# Fitting a nanobody to a streptococcal thioredoxin

A phenylalanine sits on a helix of the thiol reductase thioredoxin from Streptococcus iniae, at a site it shares with charged residues and several loops. Here a nanobody (VHH) is varied against that site. Every structure and binding outcome below is a computer prediction, with no measurement behind it.

Target sequence: MSIEAIFQAFTPVNMDQMETLLQKEELILFVGRLSCPYCRKFAPKLQQASLSQKKEVYFLDSEDLAYFDDIQAFRHQFGMTTVPALLVKHQGSLDLVCDSSMTLSEIEKRLAI

Starting nanobody: EVQLVESGGGLVQPGGSLRLSCAASGSVFSIYSTAWYRQAPGKGRELVAGITSGGSLIYADSVKGRFTISRDNAKNTLYLQMNSLRPEDTAVYYCAFLRSSDDGYDLTMYWGQGTLVTVSS

Folding the sequences together gives this model.
């Protein structure tokens, strides 16, 4: 499976939808971009974890030209200093990790909540 | 450092055509996203057309079918062909080049100085 197909398997979101998305009780959000080597390393592991844990992962493309300024403001607000960033919301609790080196098992545990 | 220089703007009548050029210095064009934005007086800057890092083309609905974005990687030049121009296309047009830092953490948007397009009788 190509890296492009892996990124396309996530559910895309843009900044017009983000306020509504953040109000959900459960949310798994990947912020990144296809052009980032660390994101290309992380995304296959995240896709495998999403399949094994049967969880939907939303994807915000940090390179989205139409929303670039809004995305930068959003990342700043949430302390997403690097990509890939994984934001997991469970029962109102938010967990953010910006670590492309997480193993598949570590990612699975975060999604299993 | 990346510098972008736009050219090709001017005064044109409705229905006319213009071709904008954006010459980039320094960086390889093909790796990163490139785009044209425009800003009409009293309005925010909006995306007109873009080429994503993956090579896909994006157009604002208001210009779809009339404008064509292209690039020549050998010349490090981005183009916008504008046909069937309307008065509402009047704006300063900016080229933009979106590039990642060497460590992959940040994105930087580089902007040209802008070229004015006026569509008027």
């Amino acid at each position: 499976m190509s890296i492009e197909a892996i990124f396309q398997a996530f559910t895309p979101v843009n900044m017009d939808q983000m306020e509504t998305l953040l109000q959900k009780e459960e949310l798994i959000l990947f912020v990144g971009r296809l052009s980032c080597p660390y994101c290309r390393k992380f995304a296959p592991k995240l896709q495998q974890a999403s399949l094994s844990q049967k969880k939907e992962v939303y994807f915000l493309d940090s390179e989205d030209l139409a929303y670039f300024d809004d995305i930068q403001a959003f990342r700043h607000q949430f302390g997403m200093t690097t990509v890939p960033a994984l934001l997991v919301k469970h029962q109102g609790s938010l967990d953010l990790v910006c670590d492309s080196s997480m193993t598949l098992s570590e990612i699975e545990k975060r999604l299993a909540i | 450092e990346v510098q972008l220089v736009e050219s090709g703007g001017g005064l044109v009548q409705p229905g006319g055509s213009l071709r904008l050029s954006c010459a980039a210095s320094g960086s390889v064009f093909s790796i990163y996203s490139t785009a044209w934005y425009r800003q009409a007086p009293g309005k925010g800057r909006e995306l007109v057309a873009g080429i994503t890092s993956g090579g896909s083309l994006i157009y604002a609905d208001s210009v779809k079918g009339r404008f064509t974005i292209s690039r020549d990687n050998a010349k490090n030049t981005l183009y916008l062909q504008m046909n069937s121009l309307r008065p509402e296309d009047t704006a300063v047009y900016y080229c933009a080049f979106l590039r990642s830092s060497d460590d992959g953490y940040d994105l930087t948007m580089y902007w040209g100085q802008g070229t004015l397009v006026t569509v008027s009788s």

Numbering runs sequentially along each chain, without an antibody scheme. Every replacement is in the binder, and each candidate is built from the running best, initially the starting nanobody.

## CDR2, CDR3 and the nonpolar patch

The R99->K variant is predicted to be neither a stronger nor a weaker binder. Neither side chain at this CDR3 position keeps a steady hold on the target, and the positive charge is conserved. Arginine stays.

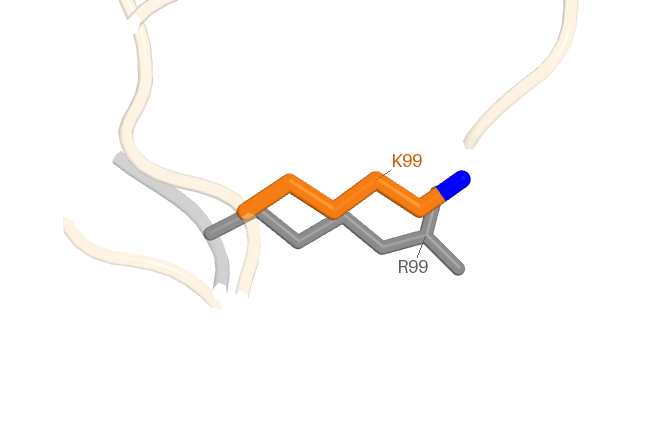
R99->K, with no target residue near enough to draw; close-ups show old side chains in gray, new ones in orange and target residues in blue. Dashes in these pictures mark polar contacts in a single prediction; a bond that most other predictions lack is treated as absent in the text.

Once G50->V is made, the modelled interaction is severely undermined. This CDR2 glycine just grazes target L65, and with valine the complex cannot be modelled reliably. A branched side chain probably takes space that the leucine needs, so glycine stays.

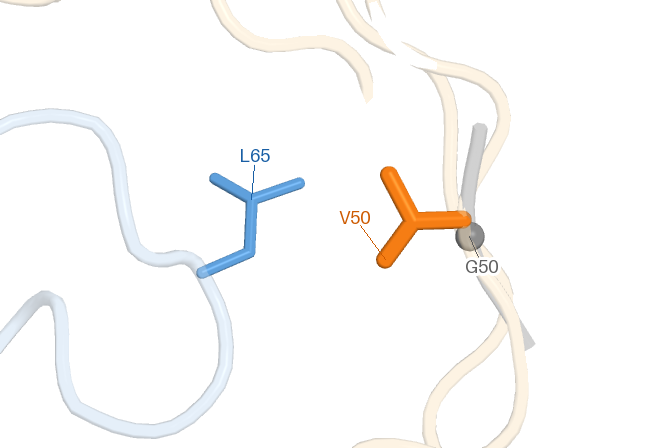
G50->V beside target L65.

In the presence of L107->R, predicted binding appears diminished. The CDR3 leucine rests against target R33 and F68, whereas the variant has no dependable placement. Arginine would trade nonpolar contact for a positive charge near R33, a plausible penalty. Leucine is retained.

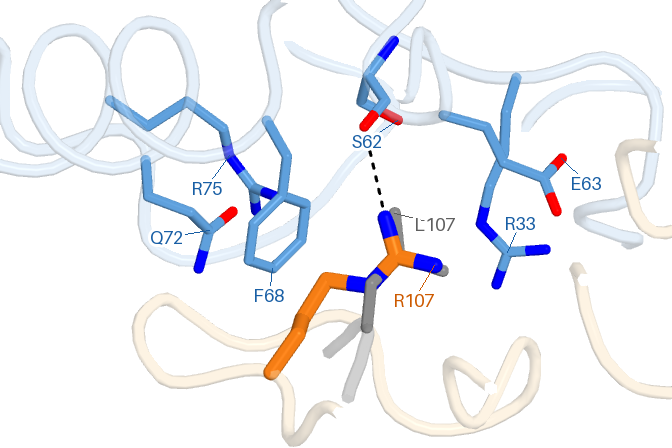
L107->R among target R33, S62, E63, F68, Q72 and R75.

Applied to this binder, L98->R is predicted to be detrimental. This CDR3 leucine also lies against target F68, and again the arginine variant's position is uncertain. Burying a charge beside the ring is probably costly, and L98 remains.

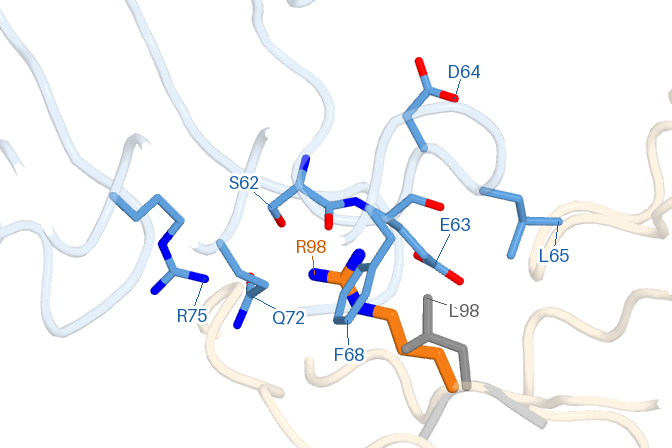
L98->R, overlaid on the earlier design's pose, near target L65, F68 and R75.

The L107->F change hurts predicted binding. Phenylalanine is still nonpolar, but no trustworthy complex emerges. Its broad, rigid ring may fit poorly where leucine meets target R33 and F68. The starting design remains the running best.

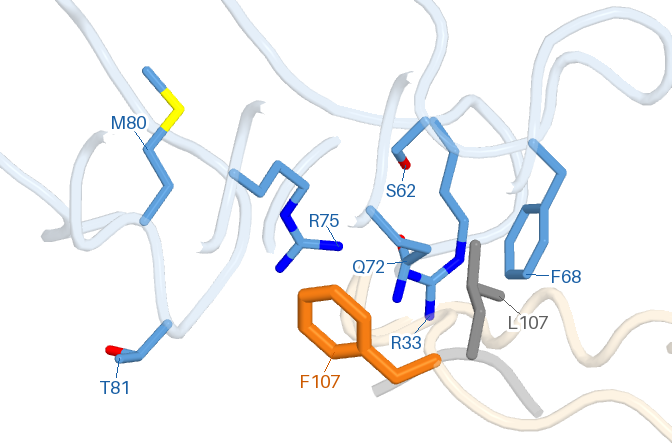
L107->F, overlaid on the earlier design's pose, near target R33, F68 and R75.

## CDR3 and the polar rim

The S100->Y variant is expected to bind about as well as the running best. In CDR3, serine only brushes target R33, while tyrosine settles against it. Aromatic rings often pair well with arginine, but this added contact brings no evident gain and is not kept.

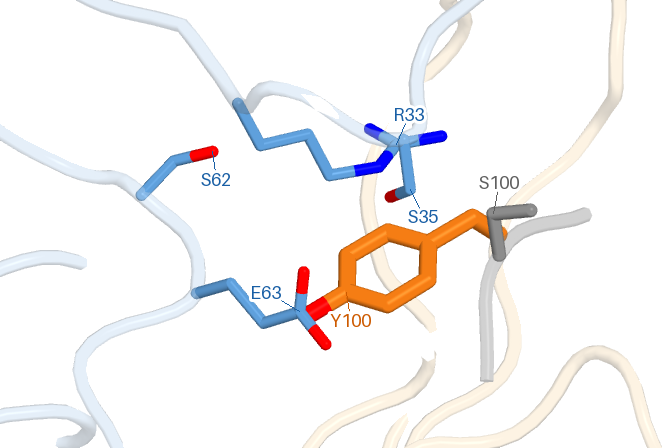
S100->Y with target R33, S35, S62 and E63.

Once M109->R is made, the modelled interaction is strengthened. The CDR3 methionine leans on target F68, and arginine preserves that contact while adding a salt bridge to target D69. Its hydrocarbon stem can apparently serve the ring while its charged tip reaches the acid. This candidate becomes the running best.

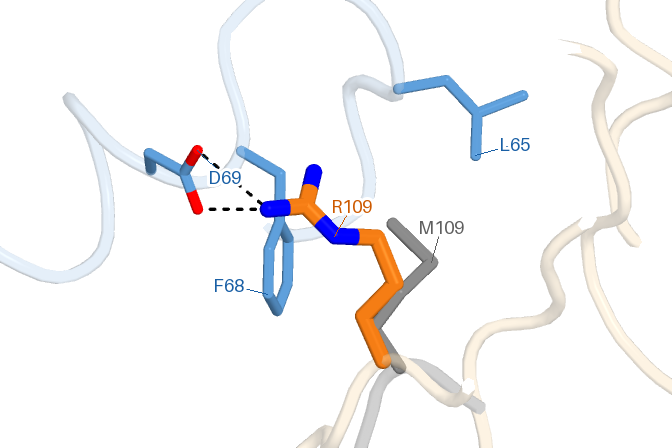
M109->R with target L65, F68 and D69.

In the presence of D106->N, predicted binding appears enhanced. The CDR3 aspartate makes only glancing contact with target R33 and T81. Asparagine forms hydrogen bonds to target R75 and the backbone of T81. An amide can donate as well as accept hydrogen bonds, which may suit this spot better than a carboxylate despite the nearby arginines. N106 is carried forward.

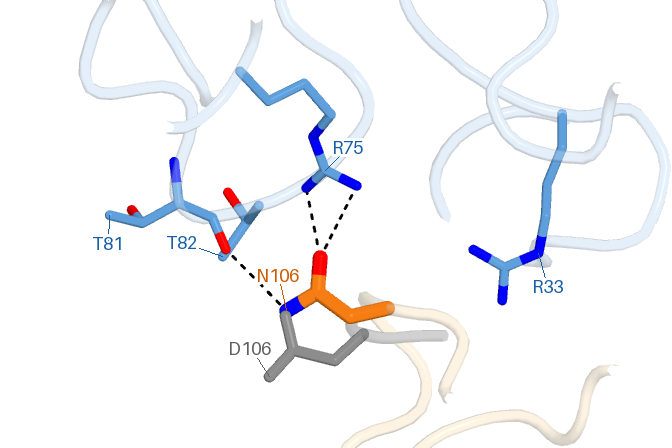
D106->N with target R33, R75, T81 and T82.

Applied to the running best, G104->M is predicted to be detrimental. The backbone hydrogen bond from this CDR3 position to target R33 survives, and methionine adds contact with target P37. The contacts do not explain the loss; the loop may need a conformation that glycine adopts more easily. Glycine stays.

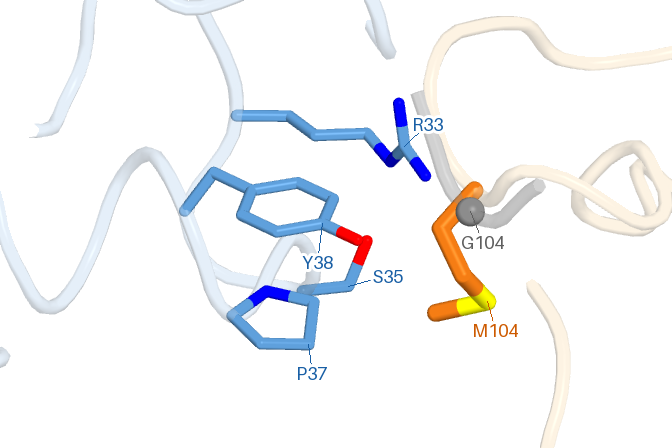
G104->M with target R33, S35, P37 and Y38.

## CDR1 and CDR3 across the site

The A35->D change badly hurts predicted binding. This CDR1 alanine sits against target L65, and the aspartate variant yields no reliable complex. A carboxylate pressed against leucine would probably lose its water without gaining a partner. Alanine is retained.

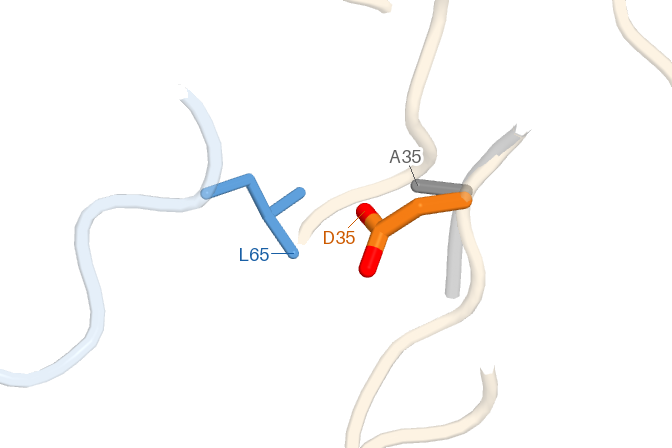
A35->D, overlaid on the earlier design's pose, beside target L65.

The R99->K/S100->P variant is predicted to be the stronger binder. Contacts offer no explanation: position 99 still has no steady partner, and proline skims target R33 as serine did. Proline may stiffen CDR3 in a useful shape. Lysine alone was neutral earlier, but proline is never tested alone, so the gain belongs to the pair. Both are carried forward.

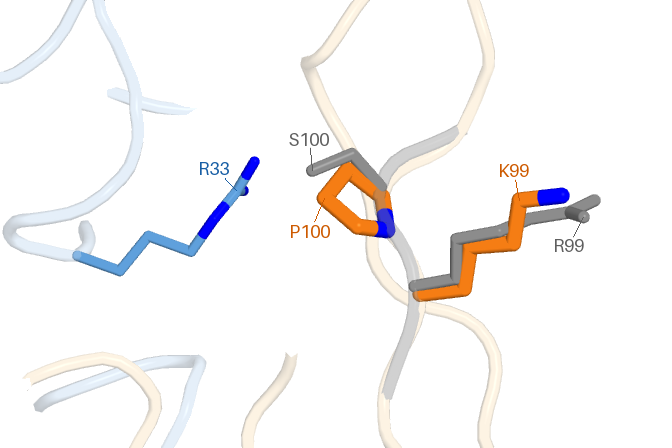
R99->K/S100->P near target R33.

Once S33->K/G104->R is made, the modelled interaction is greatly undermined. In CDR1, lysine still lies against target E63 and L65, but it hydrogen-bonds to the backbone of E63 in place of serine's bond and forms no salt bridge. Binder R104 keeps the backbone bond to target R33, while binder D103 loses its backbone bond to target Y38. Crowding at either position could be responsible, and neither replacement is kept.

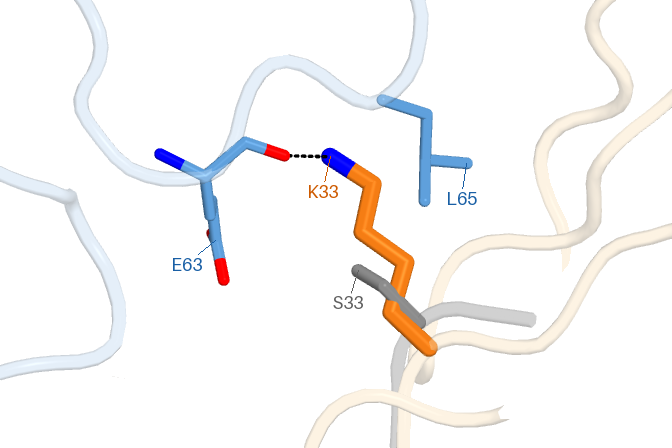
S33->K with target E63 and L65.

In the presence of R109->N, predicted binding appears sharply diminished. Asparagine still touches target F68, but the salt bridge to D69 disappears. Being short and neutral, it probably supplies neither arginine's charge pairing nor much nonpolar surface. R109 stays.

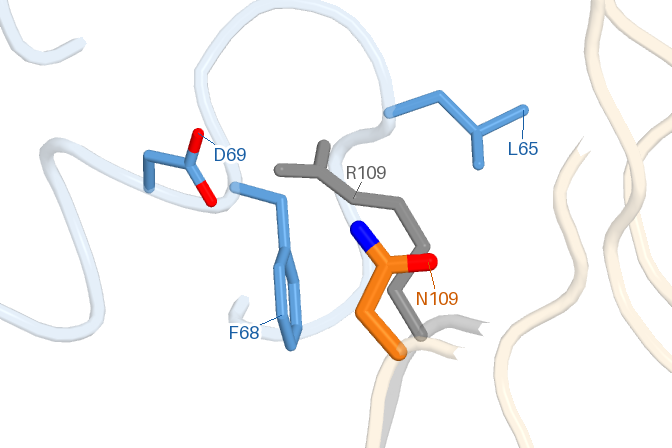
R109->N with target L65, F68 and D69.

Applied to the running best, Y32->D/D103->E is predicted to be beneficial. The CDR1 tyrosine has no lasting target contact, whereas aspartate forms a salt bridge with target R33 and a hydrogen bond to target S35, though it approaches the like-charged E63. In CDR3, E103 keeps the backbone bond to target Y38.

Nearby, binder S53 gains a backbone bond to target E63. Binder S33 gives up its bond to E63 and its contact with L65, and binder L98 loses touch with E63. The new salt bridge is a plausible source of the gain, but the replacements are not separated. Both enter the running best.

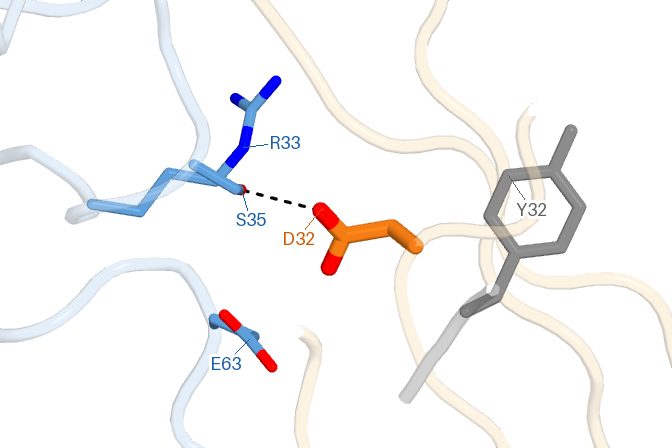
Y32->D with target R33, S35 and E63.

The L107->F change, made in this newer background, greatly hurts predicted binding. Like leucine, the ring contacts target R33, E63 and F68. However, binder A35 loses contact with target L65, and binder E103 loses its backbone bond to Y38. Binder S33 regains its bond to E63 and binder D32 moves away from that acid, evidently without compensating. The larger side chain seems to unseat other parts of the interface, so leucine stays.

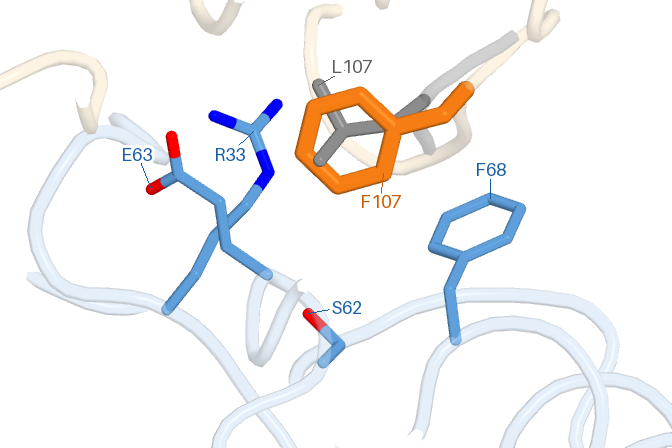
L107->F with target R33, S62, E63 and F68.

The D32->E/R109->M variant is predicted to be the weaker binder. Glutamate reproduces aspartate's contacts, and binder S33 regains its bond to target E63. Methionine keeps the contact with target F68 but cannot form the salt bridge to D69. That loss fits the earlier advantage of arginine over methionine, although glutamate may contribute too. The running best is unchanged.

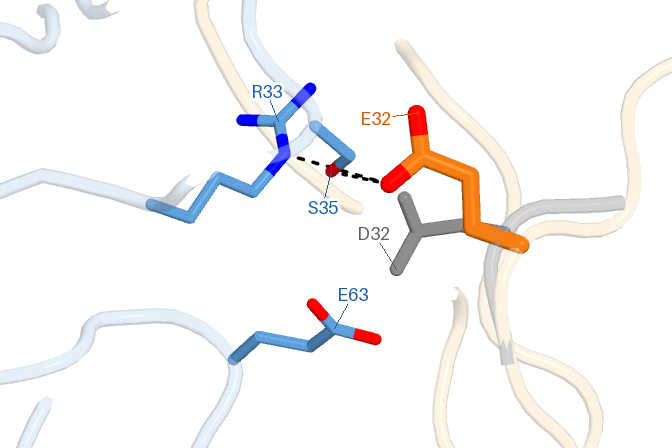
D32->E with target R33, S35 and E63.

## CDR2 and the middle of CDR3

Once S53->A/Y105->E is made, the modelled interaction is undermined. In CDR2, alanine keeps the backbone bond to target E63 but loses the one made by serine's hydroxyl. In CDR3, glutamate still contacts target Y38 and T82, while exchanging a backbone bond to R33 for one to the backbone of V83.

Binder S33 recovers its bond to E63 and its contact with L65, and binder E103 now bonds to Y38 through its side chain instead of its backbone. The missing serine hydroxyl or tyrosine ring could outweigh these gains. Neither replacement is kept.

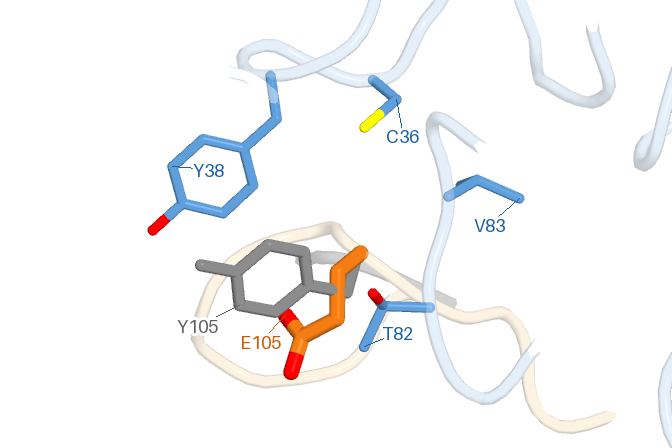
Y105->E with target C36, Y38, T82 and V83.

In the presence of S53->R/R109->K, predicted binding appears much diminished. Lysine preserves both the contact with target F68 and the salt bridge to D69. Binder R53 lies against target S35 and E63 but loses both of serine's hydrogen bonds. Binder D32 parts from target S35 and E63, and framework Y37 loses its bond to the backbone of target L65. Binder S33 and I58 gain contact with L65, and I58 with target A66 as well. This rearrangement suggests crowding at position 53, though lysine cannot be cleared. The pair is dropped.

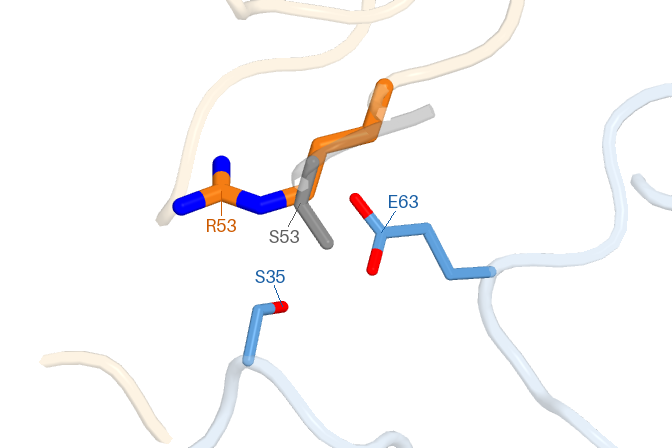
S53->R with target S35 and E63.

Applied to the running best, Y105->F is predicted to be detrimental. Phenylalanine retains the backbone bond to target R33 and the contacts with target Y38 and T82. Only the hydroxyl is removed, and the contacts do not reveal why it matters. Tyrosine stays.

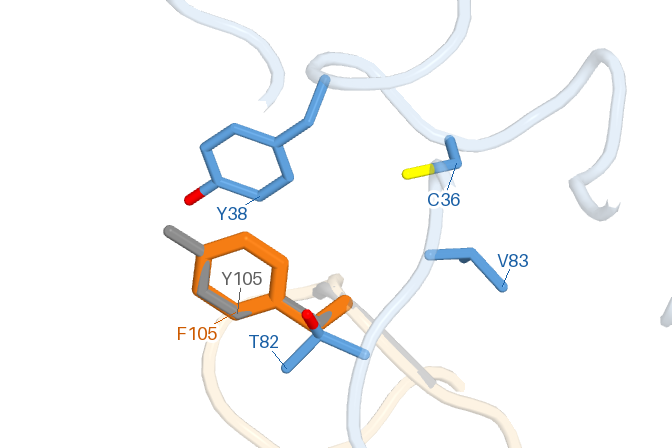
Y105->F with target C36, Y38, T82 and V83.

## The whole interface

The best design overall carries Y32->D/R99->K/S100->P/D103->E/D106->N/M109->R. It is predicted to bind far better than the starting nanobody, and its interface is modelled with confidence.

Final nanobody: EVQLVESGGGLVQPGGSLRLSCAASGSVFSIDSTAWYRQAPGKGRELVAGITSGGSLIYADSVKGRFTISRDNAKNTLYLQMNSLRPEDTAVYYCAFLKPSDEGYNLTRYWGQGTLVTVSS

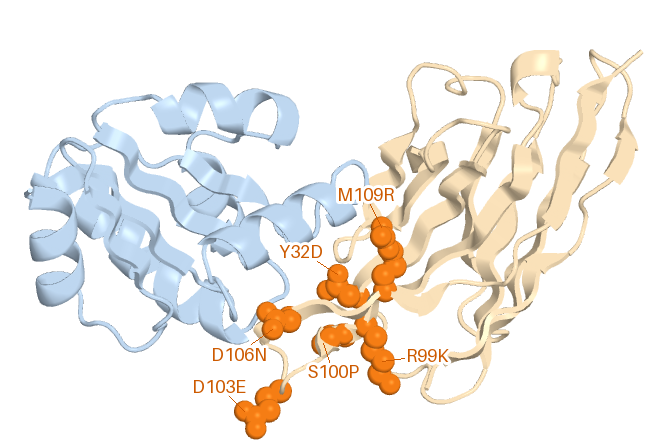
The final complex, with the target in pale blue, the binder in pale orange and side chains that differ from the start as orange spheres.

Around target L65 and F68, the predictions favor a close nonpolar fit: glycine at binder position 50, alanine at 35 and leucines at 98 and 107. Framework Y37 and L47 also hold L65, though neither is varied here. Added bulk at 50 or 107 is disfavored, as is charge at 35, 98 or 107.

At the rim, the predictions favor well-matched polar groups: a long, positive arginine at binder position 109 to span target F68 and D69, and an amide at 106 for target R75 and the T81 backbone. CDR3 also does best with glycine at 104 and tyrosine, hydroxyl included, at 105. Evidence from paired replacements, which is less certain, supports aspartate at 32 facing target R33, serines at 33 and 53 beside target E63, and K99 with P100. Long basic side chains near E63 and extra contact for its own sake are best avoided, since neither improves predicted binding here.